# Substitutions in a minibinder against a YHS domain-containing protein

The target is a YHS domain-containing protein from Methylobacterium.

Target sequence: MWLTRRNLLAIAGAALPGAAAGAPGAPGGLALRGFDAVSYFLPYGPQAGSPAHEIAWRGRGWRFASASNRAAFARDPEVYAPRLGGHDPVGVLEGRIVDADPLVFALFEGRLYLFRDSARRDRMIAGLAEEPGLIVRAESLWPKLDRLQDGEPG

Starting binder sequence: QKYIATKEEIKEHIRKLREEFLAAGYTDDAADQVLFYLKAVKELKKEYPDYSDLQIQSFVREVQSE

In silico complex, binder last:
Amino acid sequence: MWLTRRNLLAIAGAALPGAAAGAPGAPGGLALRGFDAVSYFLPYGPQAGSPAHEIAWRGRGWRFASASNRAAFARDPEVYAPRLGGHDPVGVLEGRIVDADPLVFALFEGRLYLFRDSARRDRMIAGLAEEPGLIVRAESLWPKLDRLQDGEPG
Amino acid sequence: QKYIATKEEIKEHIRKLREEFLAAGYTDDAADQVLFYLKAVKELKKEYPDYSDLQIQSFVREVQSE
């Protein structure tokens, strides 16, 4: 189901103090250090999100640069959320949880991946040229690492 | 015999895809912009195999920025 212009509310820009507040932060903290997950798929991304455009999803707070971006995420958050819990895929391939920088990213097969630094991103790109299924392998390894990270519930 | 499209030829193809997308009733809202991006990249990767995935992504983003 696609949004059309006829279904959009007027877009409110990021508000100065006194504008409508977003939802309180979720218990798991702020996703993407507050960067807008939808903006990675748009020409000017990534963009910093605003507390005025926030949604709680899967225990984390997600901020957006616009009401339109927030609405897109709210409709289908799985499309935009970074894969591998937002962790570096090179680390996952090595059996390690490596924190990523929200400014270092790539889109592989239409999905968002984040990296600790540009060298790791370059290694992943080079690796994909040699092993096209490298992303699939990282995705298959992630559930075990995810469970081990902090005693995840079964 | 082997012809490799130029960057400008590929960008013109993307502009035509955008015209078709808008003519189909899609808009410039965020969800539709992302849908266009994903569809265009997928189609162009098949059409222009001599260009890398990253090059194709860059061309689409450039047209969307116009």

All structures and binding outcomes here come from computation, and none has been measured.

## 1. Mutant S65K

Is S65K predicted to bind the target worse than the starting binder? No, far better, and it becomes the parent sequence.

Ser65, in the binder's third helix, rests against target Tyr44. Lysine keeps that contact and also reaches target Pro43. Its long hydrocarbon stem probably covers these loop rings better than a short serine can.

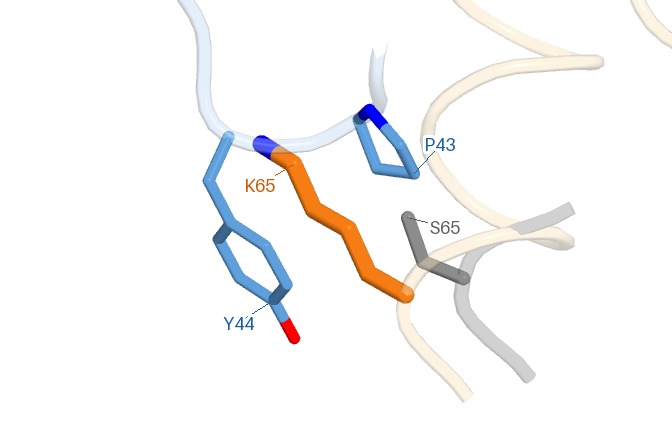
S65K beside target Pro43 and Tyr44, with the old side chain in gray, the new one in orange and target residues in blue. These views use one predicted model apiece and draw its polar contacts as dashes; the text follows the consensus of the predictions, so the two can differ.

## 2. Mutant Q64F

What is the call on Q64F: keep, cut or indifferent? Cut, as predicted binding is far worse than for the parent sequence.

Binder Gln64, in helix 3, lies against target Pro43, and so does phenylalanine. Aromatic rings often pair well with proline, so the contacts leave this loss unexplained.

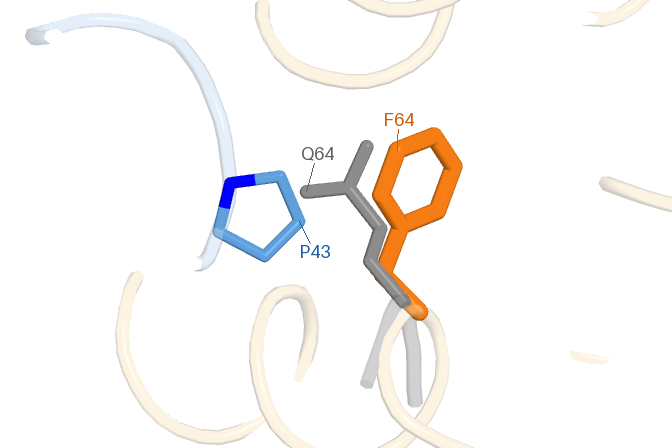
Q64F beside target Pro43.

## 3. Mutant Q57W

In which direction does Q57W shift predicted affinity? Sharply downward, so Gln57 stays.

From helix 3, binder Gln57 hydrogen-bonds to the backbone of target Leu107, a strand residue. The tryptophan mutant cannot be placed reliably on the target. A bulky, rigid ring plausibly fails to fit where a slender amide meets the backbone.

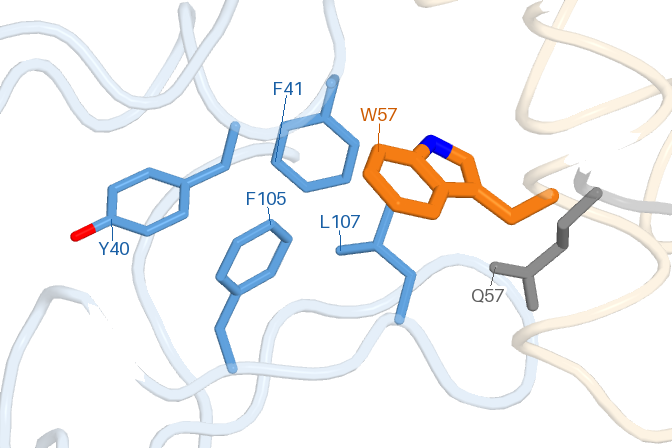
Q57W with target Tyr40, Phe41, Phe105 and Leu107.

## 4. Mutant K42F

In short, what is the expected effect of K42F? It is expected to diminish binding greatly, and it is dropped.

Binder Lys42, in helix 2, has no consistent contact with the target, yet phenylalanine leaves the bound arrangement uncertain. Direct contacts do not account for this.

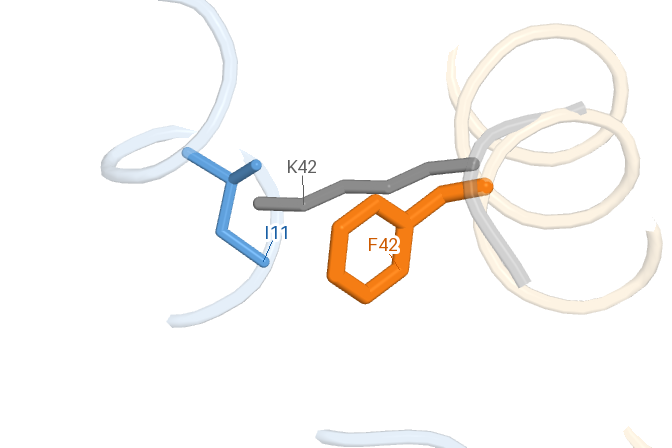
K42F laid onto the parent's pose, with target Ile11.

## 5. Mutant Y26R

Is Y26R expected to keep, gain or lose binding? It likely keeps about the same binding, and the parent sequence stands.

Tyr26, in a binder loop, hydrogen-bonds to the backbone of target Leu3, Thr4 and Arg5 and leans on Thr4 and Arg5. Arginine finds no lasting partner. The salt bridge from binder Asp32 to target Arg5 also goes, as does the contact of binder Lys39 with target Trp2. These links to the target's N-terminus seem to contribute little.

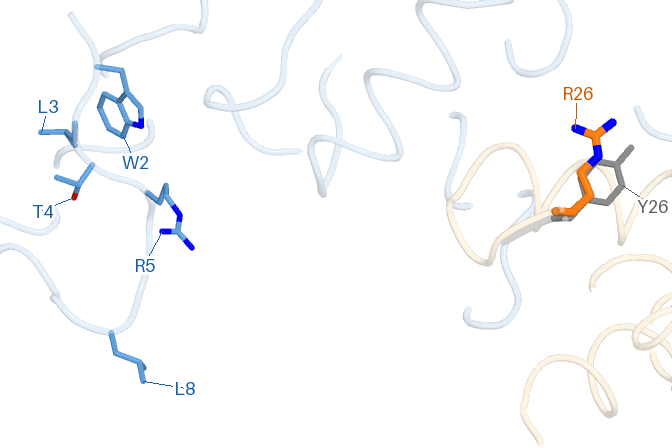
Y26R with target Trp2, Leu3, Thr4, Arg5 and Leu8.

## 6. Mutant R61K

After R61K, is the binder predicted to attach better than before? Yes, and the substitution joins S65K in the parent sequence.

Binder Arg61, in helix 3, hydrogen-bonds to the backbone of target Tyr40, Phe41 and Leu42 and lies along Phe41, Leu42 and Pro43. Lysine retains only the bond to Tyr40 and the contact with Pro43, so the contacts do not explain the gain. Perhaps this spot accommodates a slimmer positive group more easily.

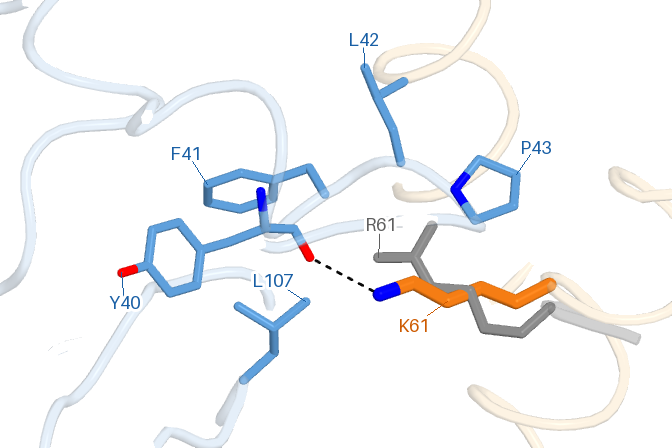
R61K with target Tyr40, Phe41, Leu42, Pro43 and Leu107.

## 7. Mutant V34Y

Is V34Y going to bind worse in the model? Yes, far worse, so it is set aside.

Binder Val34, in helix 2, nestles against target Phe41, Leu42 and Tyr80. With tyrosine, no dependable complex emerges. This hydrophobic patch may lack room for the ring, or may bury the hydroxyl without a partner.

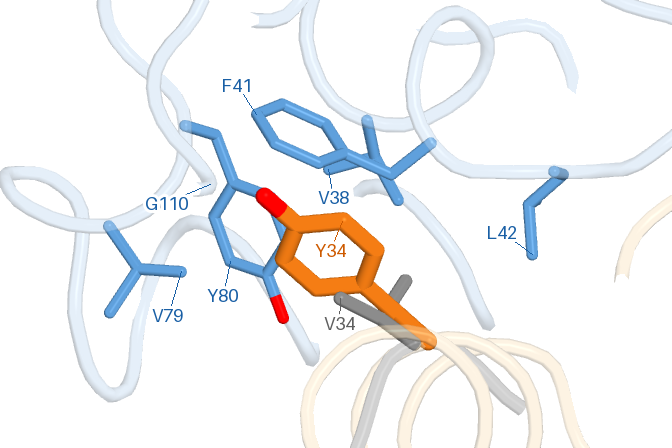
V34Y laid onto the parent's pose, with target Val38, Phe41, Leu42, Val79, Tyr80 and Gly110.

## 8. Mutant V34F

Should V34F be kept, cut or regarded with indifference? Cut, because computed binding falls steeply.

Valine's fit against target Phe41, Leu42 and Tyr80 again gives way to an uncertain placement. Phenylalanine has no hydroxyl, which points to the ring's bulk as the likelier problem in both mutants.

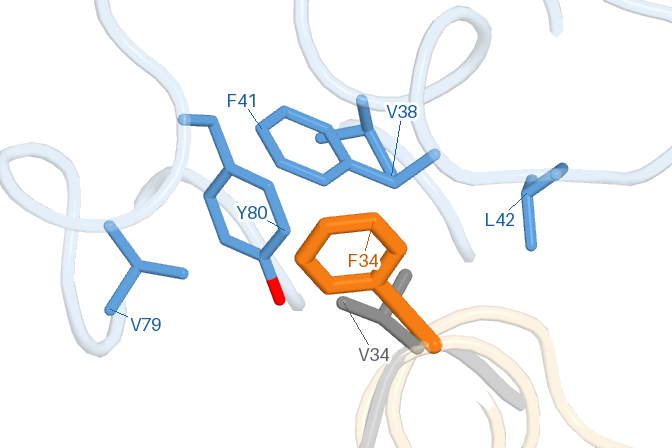
V34F laid onto the parent's pose, with target Val38, Phe41, Leu42, Val79 and Tyr80.

## 9. Mutant F21L

Which way does F21L move affinity? Far downward, by prediction, and Phe21 is retained.

Binder Phe21, in helix 1, touches target Trp2, while the leucine mutant has no well-defined position on the target. Since Y26R sheds other N-terminal contacts at little cost, the ring may matter more for supporting the binder's own fold.

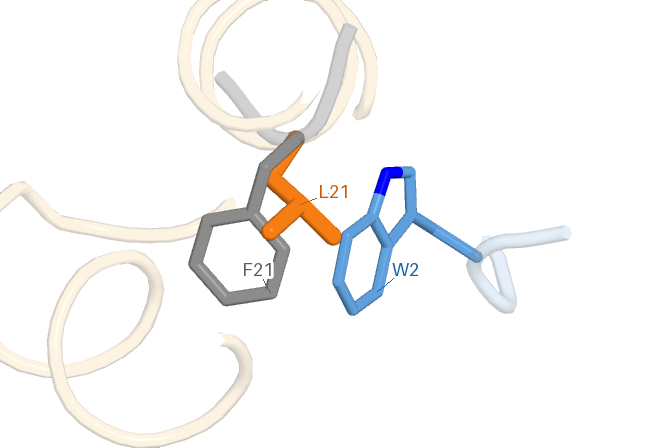
F21L laid onto the parent's pose, with target Trp2.

## 10. Mutant Q64H

What effect is expected from Q64H? It is expected to weaken binding, so the parent sequence keeps glutamine.

Histidine still meets target Pro43, but binder Lys61 loses its hydrogen bond to the backbone of target Tyr40, which may contribute. Binder Tyr26 also trades target Trp2 for Leu8, and binder Asp53 moves away from target Glu109. Both rings tried at position 64 fare poorly, suggesting that a flexible amide suits it better.

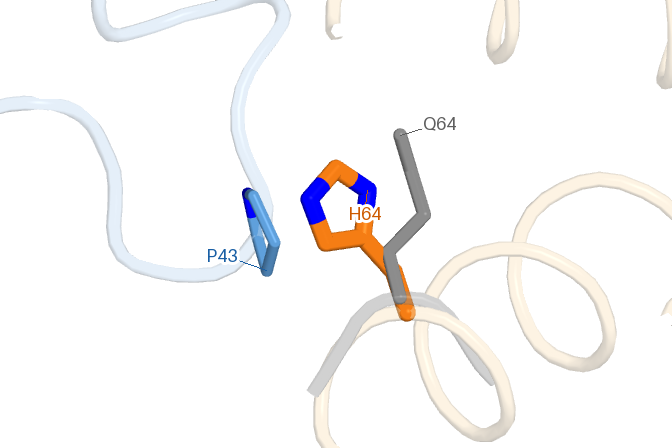
Q64H beside target Pro43.

## 11. Mutant A30P

Does A30P keep, gain or lose predicted binding? It keeps roughly the same level and is not carried forward.

Binder Ala30, in helix 2, sits against target Ser68 and Asn69, with a backbone hydrogen bond to Ser68. Proline, which has no backbone NH, preserves the packing but loses the bond, and binder Ala31 parts from target Ala72. Proline's rigidity may offset those losses.

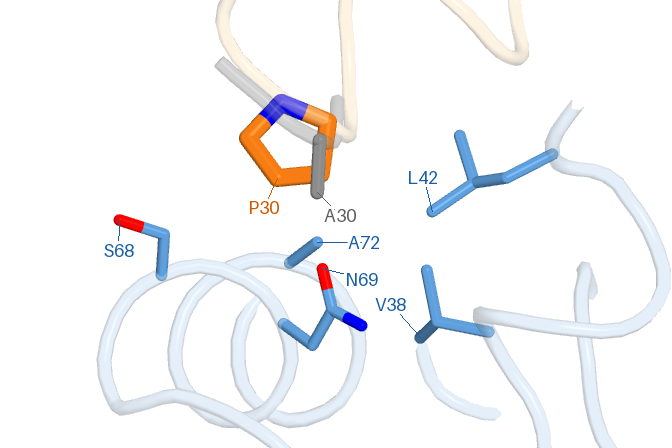
A30P with target Val38, Leu42, Ser68, Asn69 and Ala72.

## 12. Mutant V34L

Does the modelled binder attach better after V34L? No, far less well, and valine remains.

Leucine is as suited as valine to greasy neighbors such as target Phe41, Leu42 and Tyr80, yet it yields no trustworthy bound structure. Even one extra carbon, with different branching, appears to exceed what the site accepts.

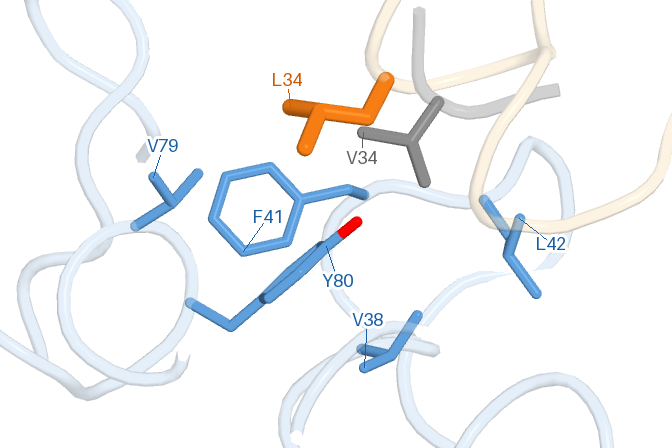
V34L with target Val38, Phe41, Leu42, Val79 and Tyr80.

## 13. Mutant K61G

Is K61G expected to bind the target worse? Yes, worse, so the parent sequence retains Lys61.

Glycine gives up lysine's hydrogen bond to the backbone of target Tyr40 and only grazes target Pro43, while binder Tyr26 picks up target Leu8. Position 61 probably needs a side chain to span the gap, and glycine may also loosen helix 3.

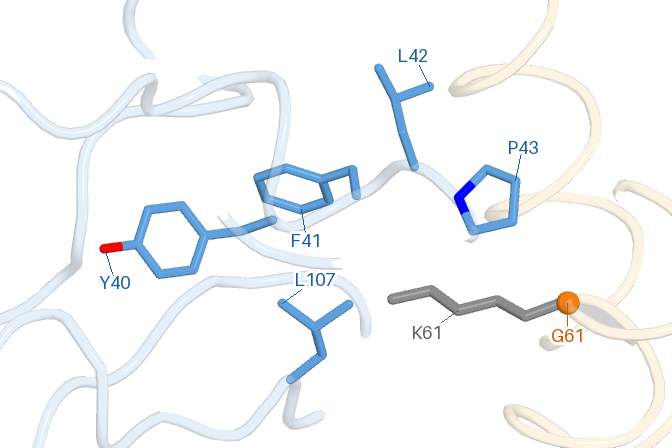
K61G with target Tyr40, Phe41, Leu42, Pro43 and Leu107.

## 14. Mutant Y37F

Keep, cut or indifferent: which applies to Y37F? Keep, since predicted binding improves, and Phe37 enters the parent sequence.

Either ring reaches from binder helix 2 to target Leu107, and removing the hydroxyl plausibly gives a better match to that nonpolar neighbor. Binder Lys61 also gains a hydrogen bond to the backbone of target Leu42, and binder Asp53 no longer sits near the like charge of target Glu109. Both shifts could help, although binder Tyr26 loses touch with target Trp2.

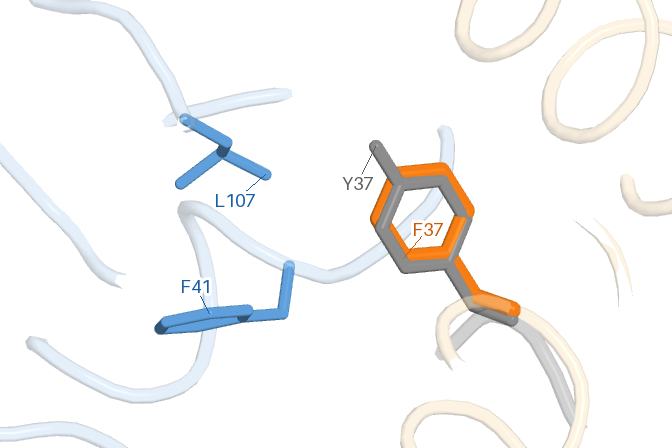
Y37F with target Phe41 and Leu107.

## 15. Mutant V34I

Where does V34I send predicted affinity? Steeply downward, so it is not adopted.

Isoleucine still contacts target Phe41, Leu42 and Tyr80. However, binder Ala30 loses its hydrogen bond to target Ser68 and its packing against Ser68 and Asn69, meeting target Leu42 instead. The added carbon seems to nudge helix 2 out of place, consistent with the size limit suggested by tyrosine, phenylalanine and leucine.

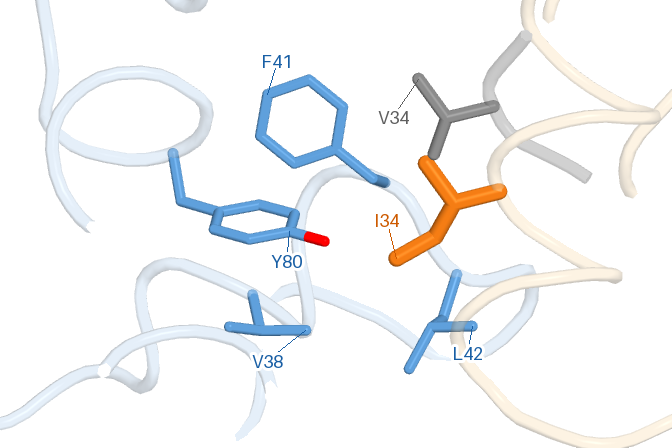
V34I with target Val38, Phe41, Leu42 and Tyr80.

## 16. Mutant L54Y

Briefly, what is L54Y expected to do to binding? It should have little or no effect, and the parent sequence is unchanged.

Binder Leu54, in helix 3, touches target Ile125, whereas tyrosine makes no persistent contact. That interaction therefore looks dispensable.

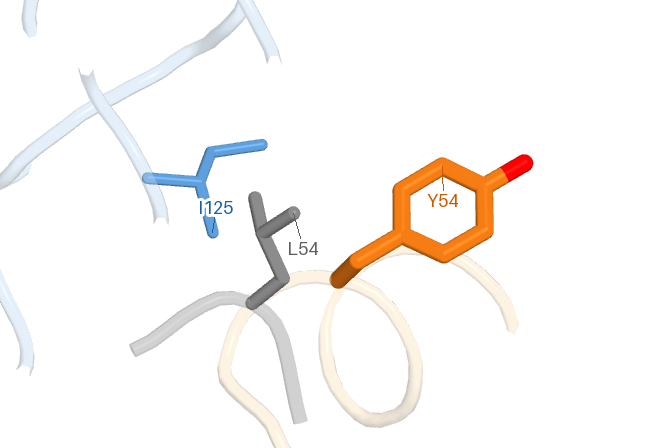
L54Y with target Ile125.

## 17. Mutant L38V

Is L38V likely to keep, gain or lose binding? It is predicted to keep about the same binding, and Leu38 stays.

Binder Leu38, in helix 2, lies against target Phe41 and Gly110. The shorter valine reaches only Gly110, and binder Leu54 separates from target Ile125. Exact size seems to matter less here than at position 34.

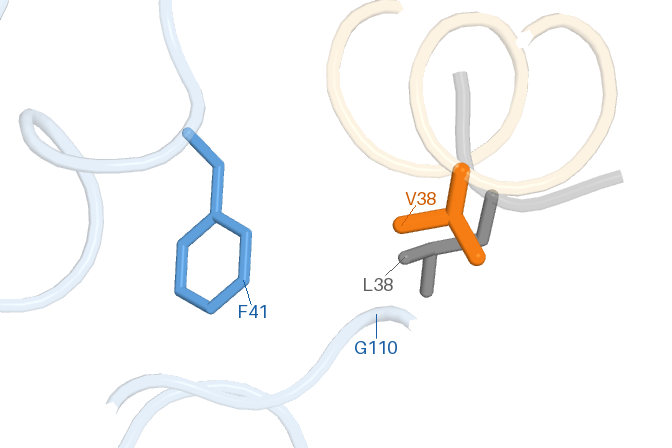
L38V with target Phe41 and Gly110.

## The best design and what the target favors

The best design is Y37F+R61K+S65K. It is predicted to bind far better than the starting binder, with a confidently modelled interface.

Final sequence: QKYIATKEEIKEHIRKLREEFLAAGYTDDAADQVLFFLKAVKELKKEYPDYSDLQIQSFVKEVQKE

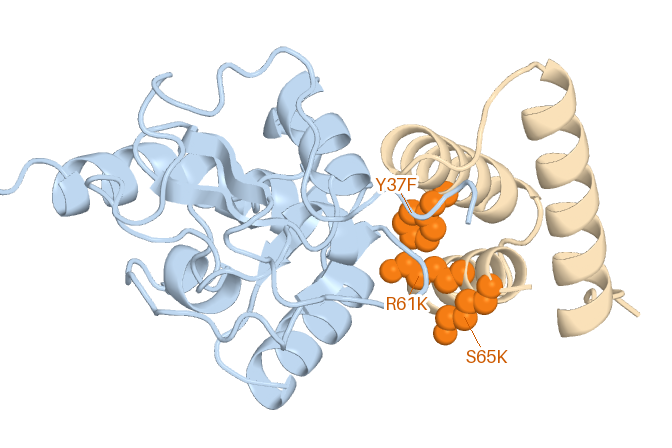
The whole final complex, with the target in pale blue, the binder in pale orange and side chains that differ from the start as orange spheres.

Binder helices 2 and 3 carry the interface. On helix 2, the predictions favor a compact valine at position 34 against target Phe41, Leu42 and Tyr80, and phenylalanine over tyrosine at 37 against target Leu107. Binder Lys45 forms a salt bridge with target Glu109, though no mutant tests its worth.

On helix 3, they favor long, flexible side chains with polar tips: Gln57 bonding to the backbone of target Leu107, Lys61 to that of target Tyr40 and Leu42, Gln64 resting on target Pro43, and Lys65 covering target Pro43 and Tyr44.

Binder positions 26, 30, 38 and 54 each tolerate the one substitution tried, without predicted gain. The predictions argue against anything larger than valine at 34, rings at 57 or 64, glycine at 61, leucine at 21 and phenylalanine at 42.